Variants of a minibinder against a TIGR02444 family protein

The starting design was a 94-residue minibinder that lay with its fifth helix across a largely helical face of the target, a TIGR02444 family protein from Pseudomonadota. All structures and outcomes here were predicted by a model rather than measured, and real binding may differ.

Target sequence: MSEPSSEAARSLWDYATAVYSRPGIPESILWFQDHCRGDVPIILFISWCSIRGVPVDHQLLAQIEQMVSVWHRDVVAPLRGLRRDLKTDSKGIVQETVFAFREKLKALELEAEHLELNALATLSYDETASVVPVSDQKRLIESGLVQYLEQLKCDVDAQTKEKISAFIACLLPEKTANE

Starting binder sequence: SDFFDGFPPDERKVLEEKARAFAEAVERAKENGDPSLIIEPGAQFYKAAGGSAEIGRDILRDAIRNSKTSSIAELIEEAADTLMWFLVMWKFRD

Structure prediction before any mutation:
Amino acid sequence: MSEPSSEAARSLWDYATAVYSRPGIPESILWFQDHCRGDVPIILFISWCSIRGVPVDHQLLAQIEQMVSVWHRDVVAPLRGLRRDLKTDSKGIVQETVFAFREKLKALELEAEHLELNALATLSYDETASVVPVSDQKRLIESGLVQYLEQLKCDVDAQTKEKISAFIACLLPEKTANE
Amino acid sequence: SDFFDGFPPDERKVLEEKARAFAEAVERAKENGDPSLIIEPGAQFYKAAGGSAEIGRDILRDAIRNSKTSSIAELIEEAADTLMWFLVMWKFRD
Repeated sequence: MSEPSSEAARSLWDYATAVYSRPGIPESILWFQDHCRGDVPIILFISWCSIRGVPVDHQLLAQIEQMVSVWHRDVVAPLRGLRRDLKTDSKGIVQETVFAFREKLKALELEAEHLELNALATLSYDETASVVPVSDQKRLIESGLVQYLEQLKCDVDAQTKEKISAFIACLLPEKTANE
Repeated sequence: SDFFDGFPPDERKVLEEKARAFAEAVERAKENGDPSLIIEPGAQFYKAAGGSAEIGRDILRDAIRNSKTSSIAELIEEAADTLMWFLVMWKFRD
């Protein structure tokens, strides 16, 4: 049993839930999901690595793909498809009954993503955090996301670059006047 | 804070109350070595956030049952973190 450190998994969990609670972050990440077929756990993982000063390059992206791509394709994406389909089509079953079933389906989809996040955590559990200037964090996030989106065959056009900048701004905001 | 700001102001007070009750239940569960103490407070927190209490209970029961940790305190923290993952992500799953 070669379980990665539970400390790394909990660190990534804490990061993911804190970040996803921030205004603008869910919308930004879901944009990449909907327009580029981006994977929410992978996007969160890229930003987690980048903030810690760990570059997400082609080599790490290949490891990510080997680790989670089949799980995403064959488990997460089909669950999501069923959830979305059942929102507007009860398939001839009583609507209230389908709605209750759909809530259980949402829970399974979220658990599947949680398992994916746990697997991703093993890819950097040996990495040590370093003090990284915010400007370097922003550059690493942008580089990692661009490479990831290109791997997905998504055109990184002007609109996509604007969405990446918006995501980075929500994740690493400028100082506020009251802080 | 950020999590609560995503809810209507009129719902926010109840949600914060249930969050505190859950956090207190987590601490009591660790003190007593009894993970079951977090189940109902977690279900009520999940319900206040817009989920169903029954699904919230199932999430916590499954996390407790399936935990691979040997420490009861770590098991309780893992179950609480699992519920938080569901709570945060659930809100944006349309």

On that helix, Trp85, Phe86 and Trp90 covered the target stretch from Glu103 to Leu117, while Val88, Met89 and Phe92 gathered around target Tyr20. The binder's tail, Arg93 and Asp94, reached a cluster of charged target side chains, and its Asp2 rested against target Ser21, Arg22 and Pro23.

Trial 1. The swap I55E replaced an isoleucine on the binder's fourth helix that leaned on target Glu103. It was computed to be unfavorable, and the starting design remained the running best. The variant could not be placed reliably on the target, possibly because a carboxylate at this position would repel the target's glutamate.

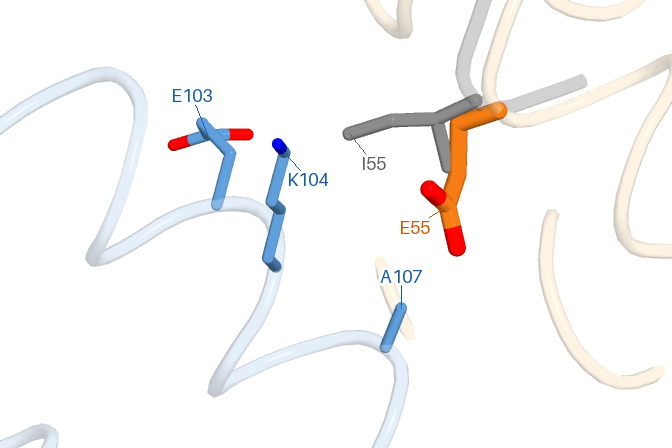
The I55E swap beside target Glu103, Lys104 and Ala107, with the old side chain gray, the new one orange and target residues blue. The close-ups each come from a single predicted structure, whose polar contacts are dashed; the text counts only contacts that most of the models share.

Trial 2. F92V/D94Q changed binder Phe92, which touched target Tyr20 and Pro26, and binder Asp94, which formed a salt bridge with target Lys87 and backbone hydrogen bonds to target Arg83 and Arg102. The pair was computed to be strongly unfavorable and was dropped. No dependable binding arrangement emerged. Losing the aromatic surface, the charge or both could have been responsible.

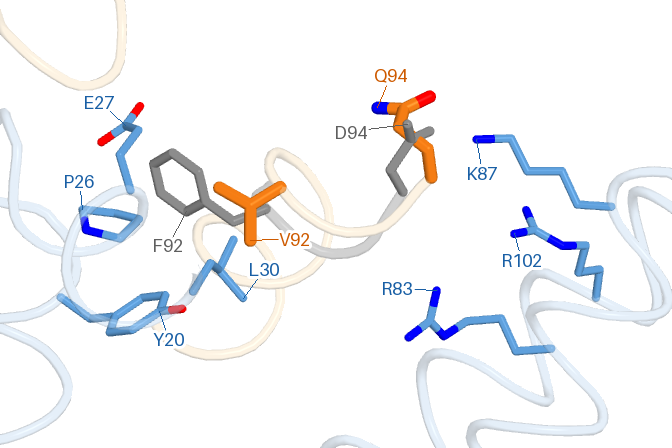
F92V and D94Q with target Tyr20, Pro26, Arg83, Lys87 and Arg102.

Trial 3. G51Q/D81S altered a loop glycine with no lasting target contact and a fifth-helix aspartate that sat near target Asp14. Computed to be favorable, this variant became the running best. Binder Ser81 hydrogen-bonded to target Asp14 and touched target Arg10, while binder Gln51 found no regular partner. Trading repulsion between two acids for a hydrogen bond was the likeliest explanation, although the swaps were not tested separately.

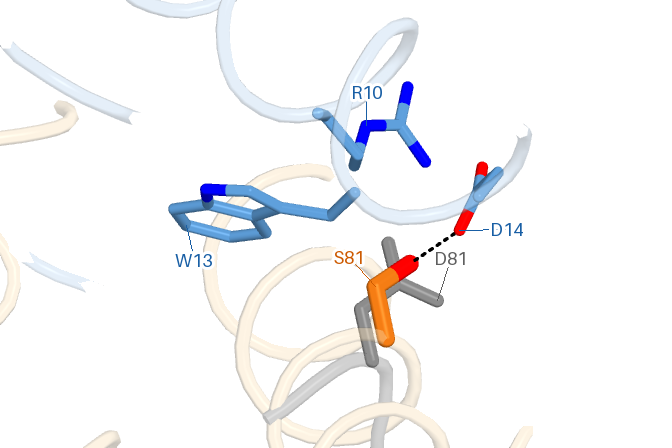
D81S with target Arg10, Trp13 and Asp14.

Trial 4. In M84L/W85F, the outgoing methionine only grazed target Thr17, whereas the tryptophan contacted target Ala16, Thr17, Glu113, His114 and Leu117 and hydrogen-bonded to the backbone of target Leu110. The computed effect was neutral, and neither swap was kept. Binder Leu84 still grazed the threonine, and Phe85 retained target Ala16, His114 and Leu117 without the hydrogen bond. A smaller aromatic ring apparently supplied much of the useful packing, at least alongside the leucine.

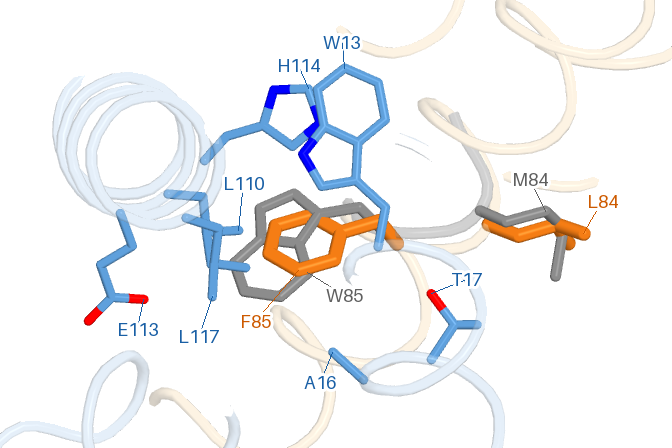
M84L and W85F with target Ala16, Thr17, Leu110, His114 and Leu117.

Trial 5. G6H replaced a glycine in the binder's first helix that had no consistent contact with the target. The swap was computed to be favorable and was carried forward. The histidine formed a hydrogen bond to the backbone of target Ser21, which probably helped secure a second point of attachment outside the main helix.

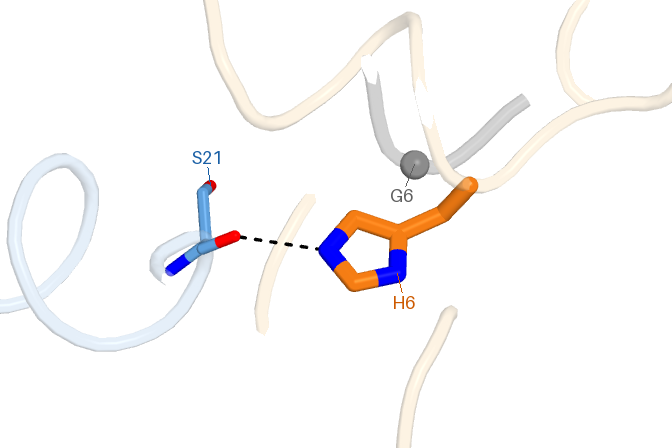
G6H with target Ser21.

Trial 6. K68H exchanged a binder loop lysine that did not regularly meet the target. The prediction was essentially unchanged, so the running best stood. The histidine was equally detached, suggesting that the interface depended little on this side chain.

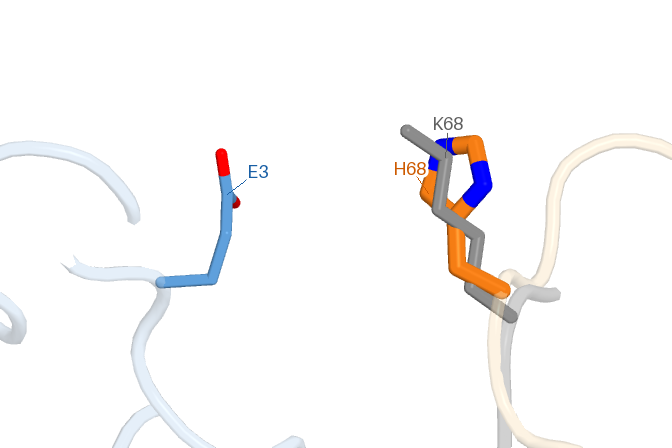
K68H with target Glu3.

Trial 7. S81W/R93N replaced the serine next to target Arg10 and Asp14, along with the tail arginine. That arginine formed salt bridges with target Glu109 and Glu113, despite lying near the like charges of target Arg80 and Arg83. Together the swaps were computed to be highly unfavorable, and both were discarded. The model gave no trustworthy placement. Crowding at binder position 81 and lost salt bridges at 93 were both plausible causes.

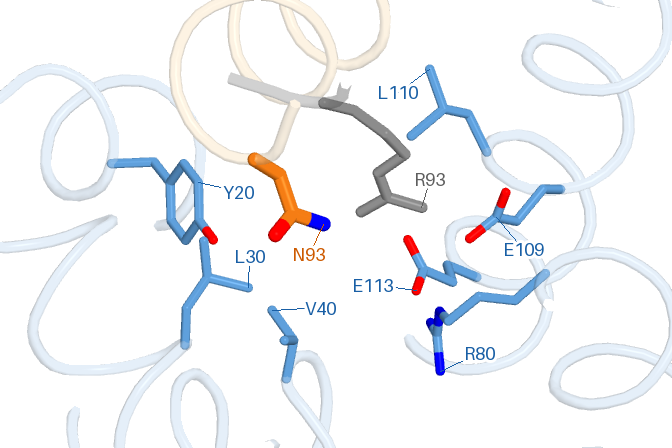
R93N, with the variant laid onto the earlier design's pose, among target Tyr20, Arg80, Glu109 and Glu113.

Trial 8. E77L changed a fifth-helix glutamate that only brushed target Arg10. It was computed to be about neutral and was not retained. The leucine settled against that arginine, and binder Glu74 gained a salt bridge to it, but these added contacts did not translate into a better prediction.

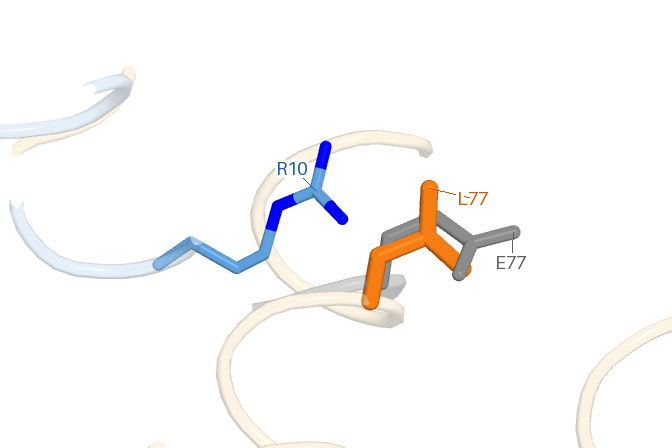
E77L with target Arg10.

Trial 9. F92W enlarged the binder ring that rested on target Tyr20 and Pro26. The computed outcome was level with the running best, which kept its phenylalanine. Tryptophan preserved both contacts and extended to target Glu27 and Leu30. The site seemed to have room for a larger aromatic group without rewarding it.

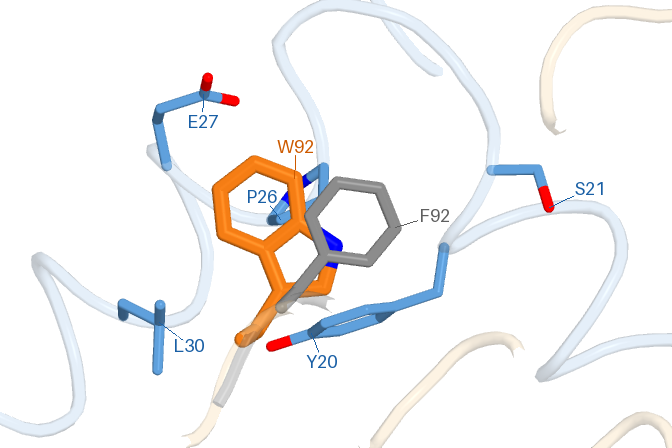
F92W with target Tyr20, Pro26, Glu27 and Leu30.

Trial 10. S81Q lengthened the binder side chain that touched target Arg10 and hydrogen-bonded to target Asp14. This was computed to be unfavorable, and serine stayed. Glutamine maintained both interactions, but farther along the helix binder Trp90 lost contact with target Glu103 and Ala107. Accommodating the longer side chain may have shifted how the helix sat.

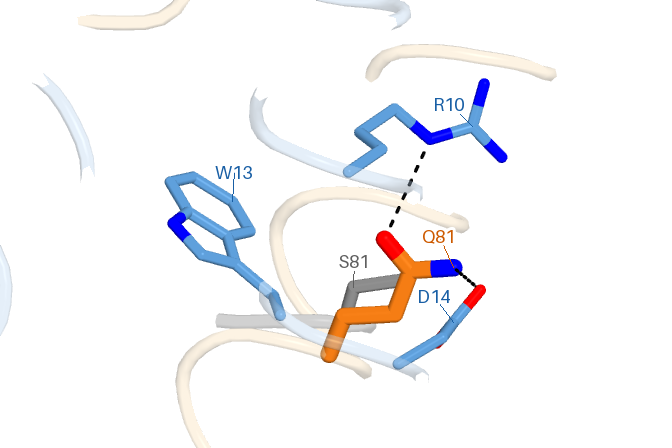
S81Q with target Arg10, Trp13 and Asp14.

Trial 11. S81W, now on its own, replaced the same serine beside target Arg10 and Asp14. It was computed to be strongly unfavorable and was set aside. The tryptophan made no hydrogen bond to the aspartate and merely skimmed target Trp13, suggesting a poor fit for a bulky ring. Since this swap alone caused a large decline, the result of trial 7 could not be pinned on R93N.

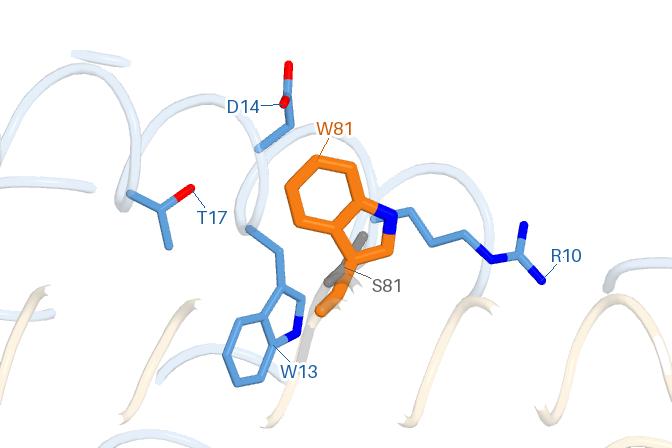
S81W with target Arg10, Trp13, Asp14 and Thr17.

Trial 12. W90S removed a large fifth-helix ring that lay against target Glu103, Lys106, Ala107 and Leu110. The swap was computed to be strongly favorable and entered the running best. Serine made only glancing contact with target Lys106 and Leu110, while binder Met89 regained a contact with target Leu110 that had disappeared in trial 3. Binder Ser81 and Trp85 lost their contacts with target Arg10 and Thr17, respectively. The tryptophan may have hindered the seating of the helix, though the contacts alone did not explain so large a gain.

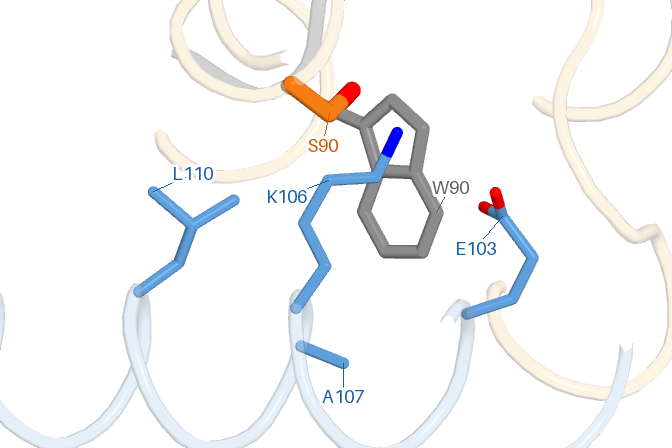
W90S with target Glu103, Lys106, Ala107 and Leu110.

Trial 13. S81T added a methyl group to the binder serine that hydrogen-bonded to target Asp14. The computed effect was unfavorable, leaving the running best as it was. Threonine kept the bond and also pressed on target Trp13. Its branched side chain may have fitted less easily, and threonine is generally less suited to helices. As with glutamine, preserving the hydrogen bond was not enough.

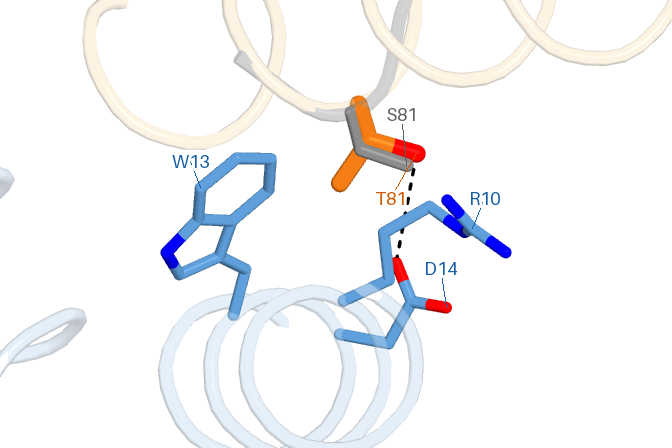
S81T with target Arg10, Trp13 and Asp14.

Trial 14. F3D/R93D replaced a first-helix phenylalanine in faint contact with target Ser21 and the tail arginine paired with target Glu109 and Glu113. Computed to be very unfavorable, the combination was rejected. Binder Asp93 formed salt bridges with target Arg80, Arg83 and Arg84 but lay near the like charge of target Glu109. Meanwhile, binder Asp2 lost contact with target Ser21 and Arg22, and binder His6 lost its hydrogen bond. The new ion pairs apparently did not offset the losses, and either swap could have contributed.

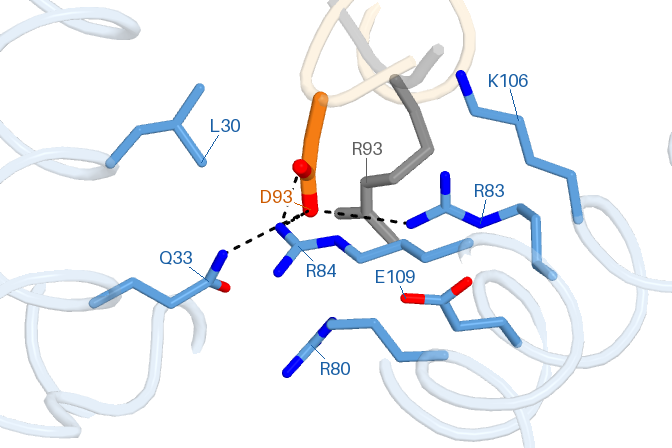
R93D with target Arg80, Arg83, Arg84 and Glu109.

Trial 15. S70L changed a binder loop serine that lightly touched target Met1 and Ser2. It was computed to make no appreciable difference and was not adopted. The leucine only grazed target Met1, probably because this end of the target offered no pocket in which to bury it.

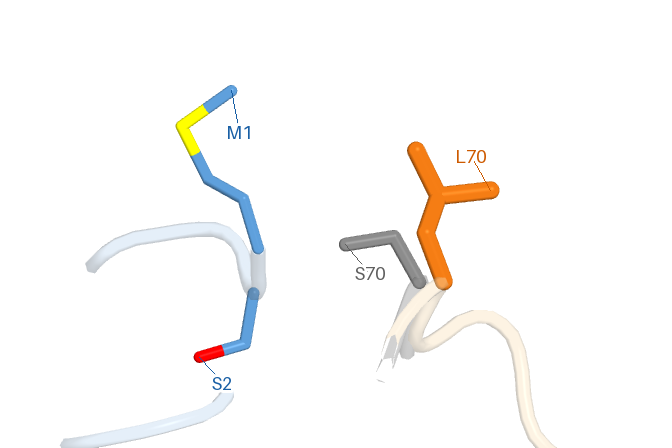
S70L with target Met1 and Ser2.

The best design overall came from trial 12 and carried G6H/G51Q/D81S/W90S. It was computed to be far more favorable than the start, and its interface was predicted with confidence.

Final binder sequence: SDFFDHFPPDERKVLEEKARAFAEAVERAKENGDPSLIIEPGAQFYKAAGQSAEIGRDILRDAIRNSKTSSIAELIEEAASTLMWFLVMSKFRD

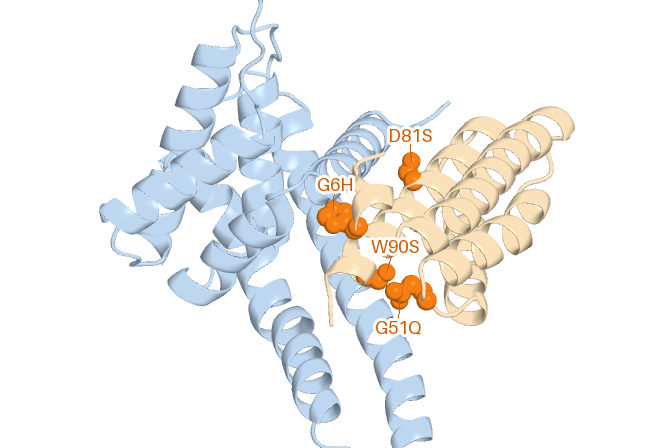
The final complex, with the target pale blue, the binder pale orange and side chains that differ from the start as orange spheres.

For this target, the predictions favored a helix with a hydrophobic face: binder Trp85 and Phe86 against the target helix around Leu110 and His114, and binder Val88, Met89 and Phe92 around target Tyr20. Either phenylalanine or tryptophan was tolerated at binder positions 85 and 92. Serine was much preferred to tryptophan at 90, and it was the best residue tried at 81, where a small hydrogen-bond donor suited target Asp14. A histidine at binder position 6 added a useful link to the target backbone.

The favored designs also kept binder Ile55 against target Glu103, binder Arg93 paired with target Glu109 and Glu113, and binder Asp94 paired with target Lys87, although the two tail residues were only ever changed alongside other swaps. The predictions argued against glutamate at binder position 55, side chains larger than serine at 81, and the paired swaps that removed or reversed a tail charge.